The target is an AsnC family transcriptional regulator from Rhodovulum: MSTCVFVQLRCRPGKTYEVAEEIVLRELHSELYSTSGEFDLLLKLYIPKDEDIGKFINDRLLDVPGIERSLTTLTFNAF

The starting antibody Fv, with heavy (HC) and light (LC) chains each numbered sequentially: VH: EVQLVESGGGLVQPGGSLRLSCAASGFTFSKQYMNWVRQAPGKGLEWVSYISRRSRFIYYADSVKGRFTISRDNAKNSLYLQMNSLRAEDTAVYYCARDIYYGGSFDAFDHWGQGTLVTVSS VL: DIQLTQSPSSLSASVGDRVTITCQASQDNGGYLNWYQQKPGKAPKLLIYDNDKLDTGVPSRFSGSGSGTDFTFTISSLQPEDIATYYCQQADDSSTITFGGGTKVEIK

All structures and outcomes here come from computation, not experiment.

Our first design combines HC Arg54→Leu and Ser105→Thr with LC Asn29→Ala and Asp92→Glu. Arg54 pairs with target Glu21 and rests on Leu25, Ser105 hydrogen-bonds to target Arg12, and both LC residues graze target Pro13. The predicted effect on binding is strongly unfavorable. No reliable pose emerges, so lost polar contacts are only a possible cause.

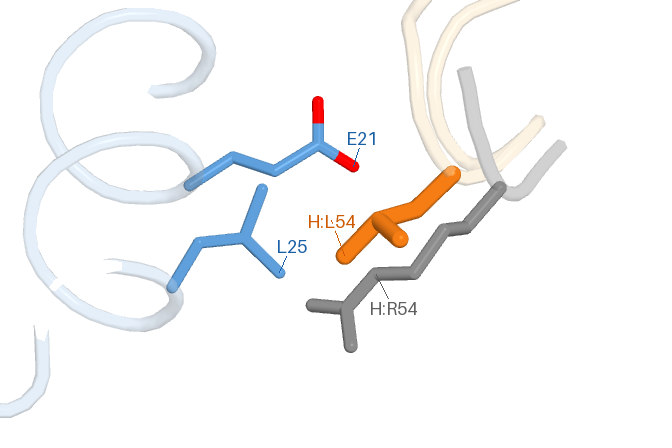
HC Arg54→Leu beside target Glu21 and Leu25, with the old side chain gray, the new orange and the target's residues blue. Throughout, dashed lines are the polar contacts of just the one model drawn; the discussion ignores those that don't recur across predictions.

Next come HC Phe106→Tyr and LC Asp52→Phe. Phe106 lies against target Arg12, Lys15, Glu18, Pro65 and Gly66, while Asp52 has no steady partner. Next to the parent, still our starting antibody, this variant is predicted to bind worse. Its placement is uncertain; the added hydroxyl may fit poorly, but either mutation could be responsible.

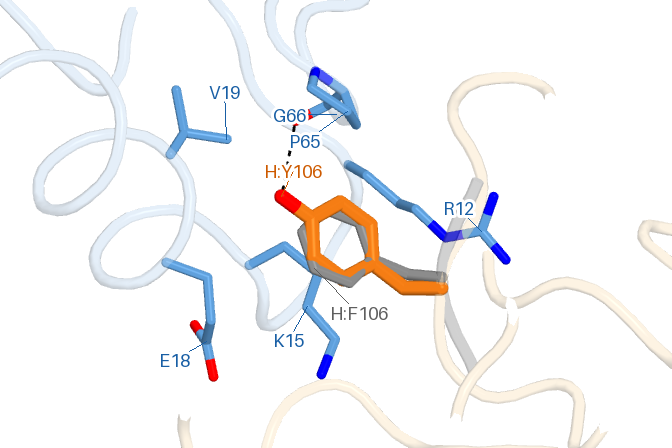
HC Phe106→Tyr among target Arg12, Lys15, Glu18 and Pro65.

Now take HC Arg53→Thr and Phe106→Met, with LC Gly30→Asn and Asp93→Glu. Arg53 forms salt bridges with target Glu21 and Glu22, and both LC residues border target Pro13. Modelled binding roughly holds, and the parent stays. Flexible Met106 keeps most of the ring's packing. Thr53 loses both bridges, but HC Arg56 picks up target Glu21, which may compensate.

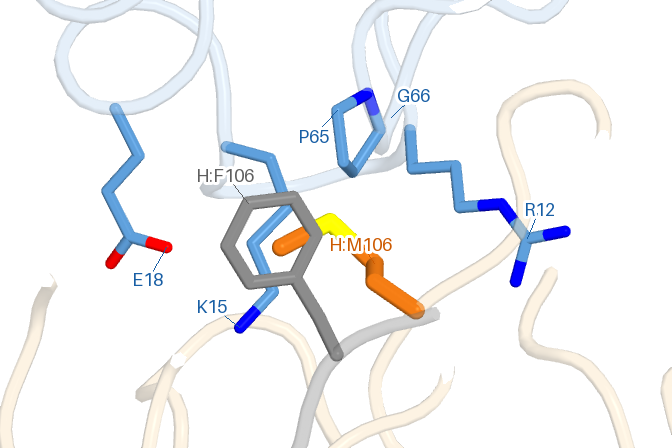
HC Phe106→Met among target Arg12, Lys15, Pro65 and Gly66.

HC Tyr50→Asn and Phe106→Gln replace that same ring and a tyrosine that hydrogen-bonds to target Glu18. The computed outcome for target engagement is a large loss. Without a trustworthy structure, we can only suspect that two smaller amides leave the aromatics' space unfilled.

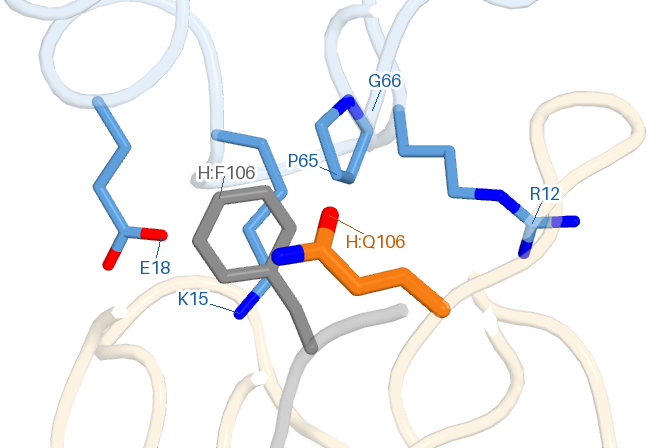
HC Phe106→Gln among target Arg12, Lys15, Glu18 and Pro65.

Consider HC Tyr101→Trp with LC Tyr32→Gln, Asp92→Ala and Asp93→Glu. Tyr101 touches target Glu22 and Pro65, Tyr32 touches target Arg12 and Glu68, and the aspartates adjoin target Pro13. After these mutations, the antibody is expected to bind far more loosely. The pose is unresolved, though each tyrosine's hydrogen bond to a glutamate may be missed.

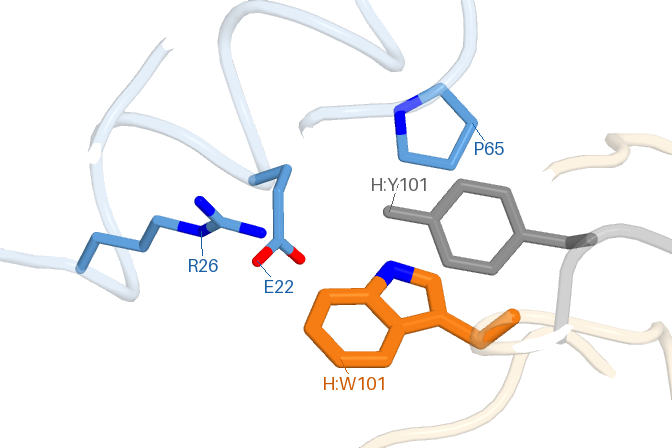
HC Tyr101→Trp near target Glu22, Arg26 and Pro65.

HC Gly103→Arg and LC Asp93→Ser alter a glycine without steady contacts and the aspartate resting on target Pro13. In silico, they should raise affinity, and this design becomes the parent. The contacts don't explain why: Arg103 finds no stable partner, and Ser93 only brushes target Pro13 and Gly14.

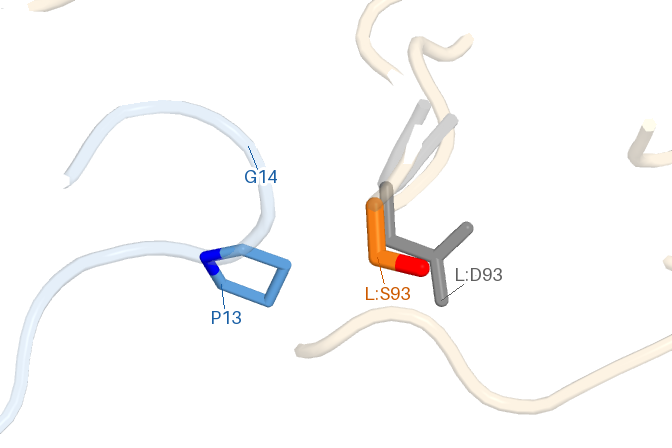
LC Asp93→Ser beside target Pro13 and Gly14.

HC Gly104→Phe and LC Ser93→Tyr put rings where small residues skim target Pro65 and Pro13, respectively. The computed effect on binding is very unfavorable. No dependable pose results, and crowding is one plausible reading.

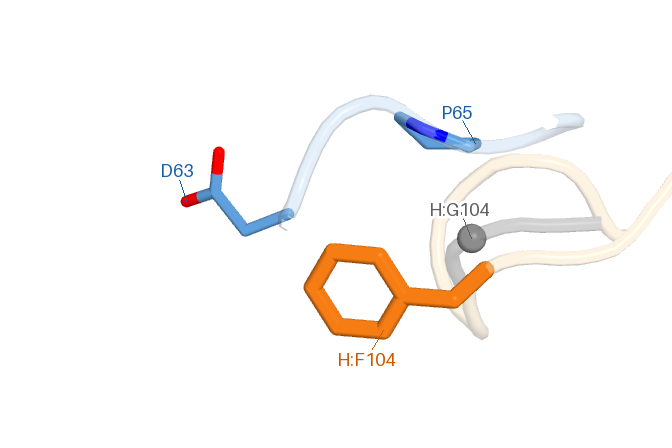
HC Gly104→Phe near target Asp63 and Pro65.

Another design joins HC Phe106→Glu and Asp107→Thr to LC Asp92→Lys and Ser95→Thr. Beside the ring, Asp107 pairs with target Lys15; Asp92 grazes target Pro13 and Gly14, and Ser95 hydrogen-bonds to that glycine's backbone. Compared with the parent, this variant is predicted to bind far worse. Its geometry is uncertain, but removing a salt bridge and placing an acid near target Glu18 could both hurt.

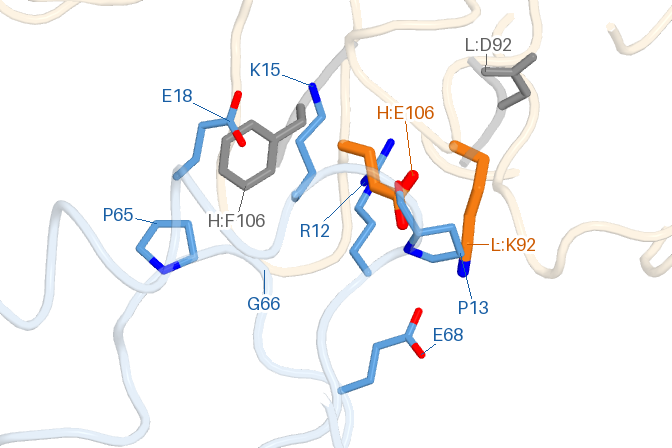
HC Phe106→Glu and LC Asp92→Lys, laid onto the parent's pose, near target Pro13, Lys15 and Glu18.

Then we have HC Ser52→Asn and Phe106→Arg, with LC Gly31→Asn and Ser95→Asn. Ser52 and Gly31 lack steady contacts, while Phe106 and Ser95 sit as before. Predicted binding improves, and all four mutations carry forward. Arg106 packs against target Lys15 and Pro65 and forms a salt bridge with Glu18, perhaps outweighing repulsion from that lysine. Asn52 hydrogen-bonds to target Glu21, and Asn95 to target Gly14 and Lys15, so the credit may be shared.

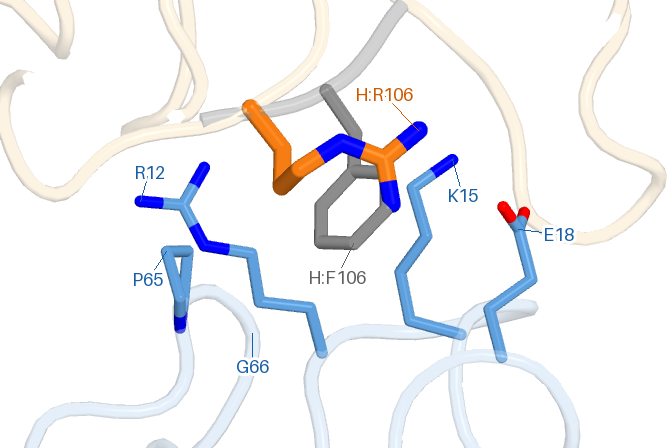
HC Phe106→Arg among target Lys15, Glu18 and Pro65.

With HC Arg56→Lys and LC Asp55→Tyr, we change an arginine paired with target Glu21 and an aspartate with no steady partner. The modelled outcome for engagement is essentially no change, so the parent stays. Lys56 loses the salt bridge but still lies against that glutamate, which may suffice.

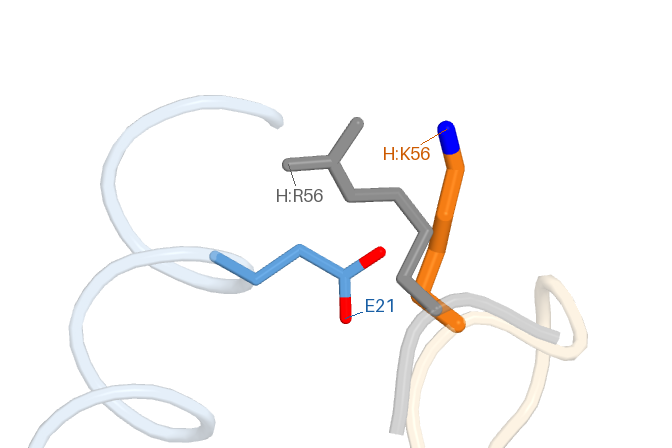
HC Arg56→Lys beside target Glu21.

Now try HC Tyr50→Arg, Arg54→Lys, Tyr59→Thr and Tyr101→Phe. Tyr50 and Tyr101 hydrogen-bond to target Glu18 and Glu22, respectively; Tyr59 grazes target Glu18, and Arg54 now touches only target Leu25. After these mutations, the antibody is expected to bind much more loosely. We have no credible pose, but losing the tyrosine hydroxyls may contribute.

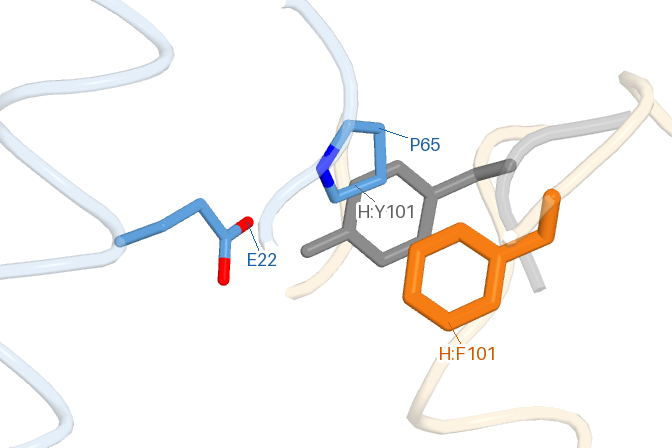
HC Tyr101→Phe near target Glu22 and Pro65.

HC Arg54→Val, Arg56→Lys and Asp99→Glu arrive with LC Lys53→Asn. The arginines contact target Leu25 and Glu21, respectively, and the other two have no lasting contacts. In silico, this set should raise affinity, and it becomes the parent. Val54 gives target Leu25 a compact hydrophobic partner, and Lys56 keeps the salt bridge here. HC Asn52 loses its hydrogen bond, but the HC Gly104 backbone gains bonds to target Arg12 and Gly66, suggesting that its loop settles better.

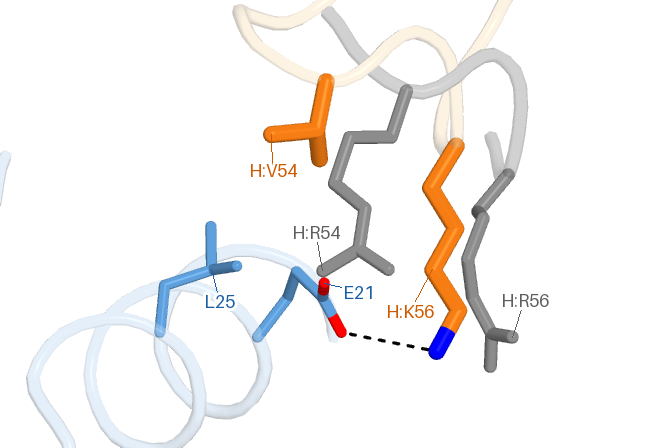
HC Arg54→Val and Arg56→Lys beside target Glu21 and Leu25.

Next are HC Phe57→Tyr, Arg103→Leu and Asp107→Tyr, plus LC Asp50→Trp. Phe57 covers target Tyr17, Glu18 and Glu21, and Arg103 by now reaches target Asn58 and Leu62. Asp107 and Asp50 pair with target Lys15 and Arg12, respectively. The predicted effect on binding is sharply unfavorable. The complex cannot be modelled reliably, but trading two salt bridges for bulky rings is a plausible cause.

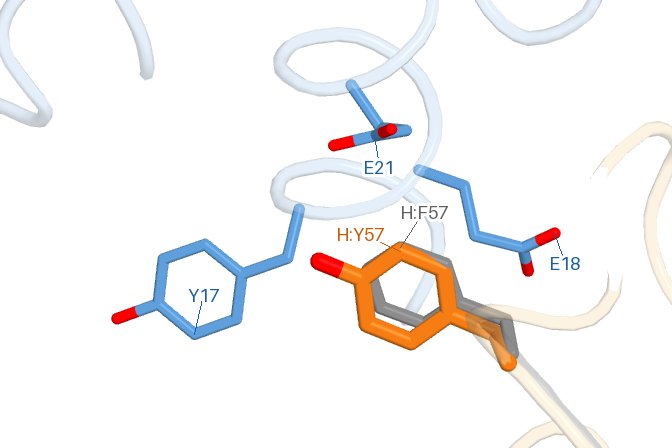
HC Phe57→Tyr, laid onto the parent's pose, near target Tyr17, Glu18 and Glu21.

Take HC Tyr33→Ile with LC Asn29→Tyr, Ala91→Tyr and Ser93→Met. Tyr33 hydrogen-bonds to target Glu22 and leans on Pro65, while the LC residues border target Pro13 or Lys15. Next to the parent, this variant is predicted to bind much worse. With no clear pose, we cannot separate the missing tyrosine from possible LC crowding.

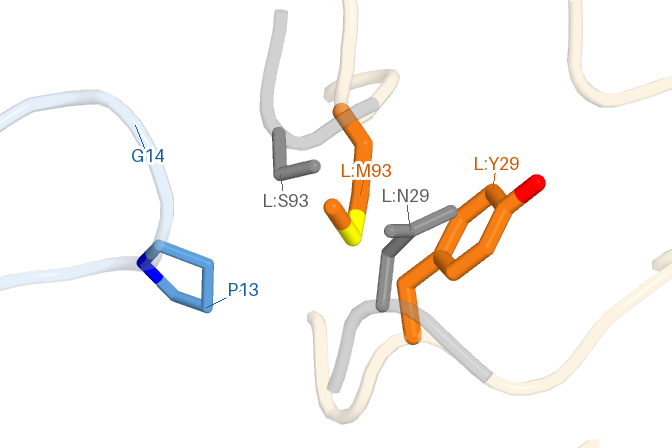
LC Ser93→Met and Asn29→Tyr near target Pro13 and Gly14.

HC Tyr33→Asn and Arg53→Asn shorten two partners of target Glu22, one hydrogen-bonded and one salt-bridged. Computed binding worsens. Asn33 merely brushes target Glu18, and Asn53 holds target Glu22 by a neutral hydrogen bond. The amides probably lack the tyrosine's reach and cannot replace the arginine's charge.

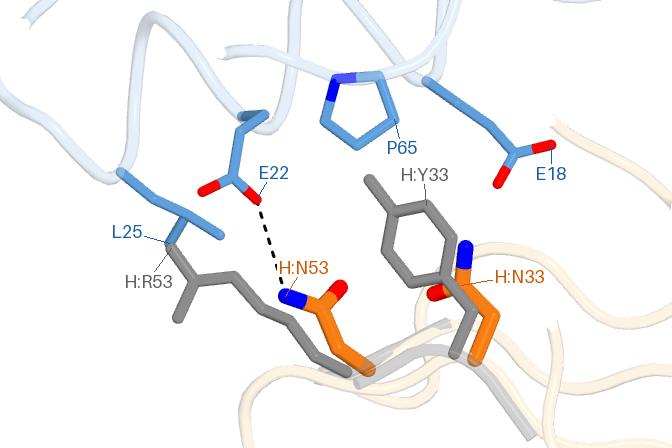
HC Arg53→Asn and Tyr33→Asn near target Glu18, Glu22 and Pro65.

Consider HC Lys56→Arg, Gly104→Trp and Ser105→Tyr, with LC Asp50→Met. Lys56 pairs with target Glu21 and Asp50 with target Arg12; Gly104 bonds to target Arg12 and Gly66, which Ser105 skims. The predicted outcome for engagement is a large loss. Arg56 and Tyr105 keep similar contacts, but Trp104 gives up the backbone bonds and rests on target Ile67. Met50 releases target Arg12, though HC Asp107 picks it up. The lost bonds probably outweigh the new contacts.

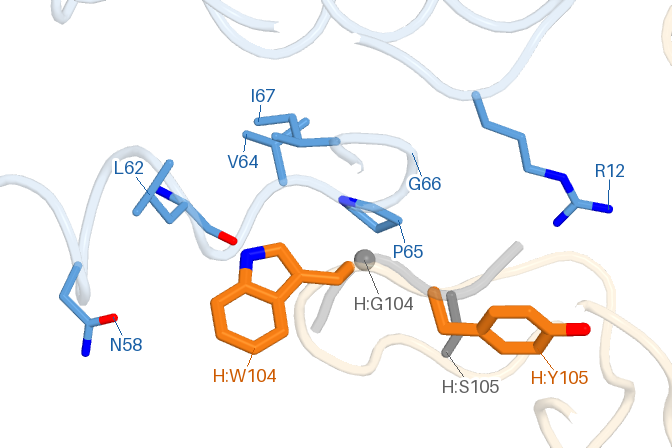
HC Gly104→Trp and Ser105→Tyr near target Arg12, Pro65, Gly66 and Ile67.

The best design therefore carries HC Asn52, Val54, Lys56, Glu99, Arg103 and Arg106, with LC Asn31, Asn53, Ser93 and Asn95. It is predicted to bind far better than the start, in a confidently modelled pose: VH: EVQLVESGGGLVQPGGSLRLSCAASGFTFSKQYMNWVRQAPGKGLEWVSYINRVSKFIYYADSVKGRFTISRDNAKNSLYLQMNSLRAEDTAVYYCAREIYYRGSRDAFDHWGQGTLVTVSS VL: DIQLTQSPSSLSASVGDRVTITCQASQDNGNYLNWYQQKPGKAPKLLIYDNDNLDTGVPSRFSGSGSGTDFTFTISSLQPEDIATYYCQQADSSNTITFGGGTKVEIK

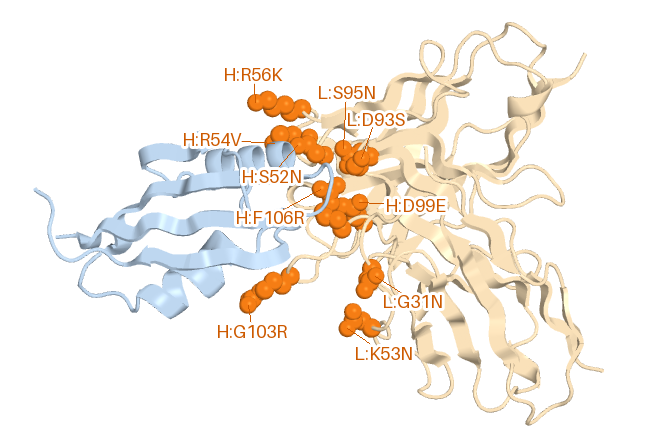
The whole final complex, target pale blue and binder pale orange, with side chains that differ from the start as orange spheres.

So what does this target want? Mutations always came in groups, so lessons about single positions are inferences. Along the target's acidic helix, the predictions favor hydrogen-bond donors and positive charges: HC Tyr50 and Arg106 for Glu18, HC Tyr33 and Arg53 for Glu22, and lysine or arginine at HC 56 for Glu21. HC Val54 and Phe57 add packing there, while HC Tyr101 covers target Pro65 and HC Arg103 reaches target Asn58 and Leu62.

For target Arg12 and Lys15, the predictions favor acids at LC 50 and HC 107, supported by LC Tyr32 and Asn95. They also favor glycine at HC 104, whose backbone meets the target directly. The things to avoid appear to be bulky rings at HC 104, an acid at HC 106, and giving up the hydrogen-bonding tyrosines or salt-bridging aspartates.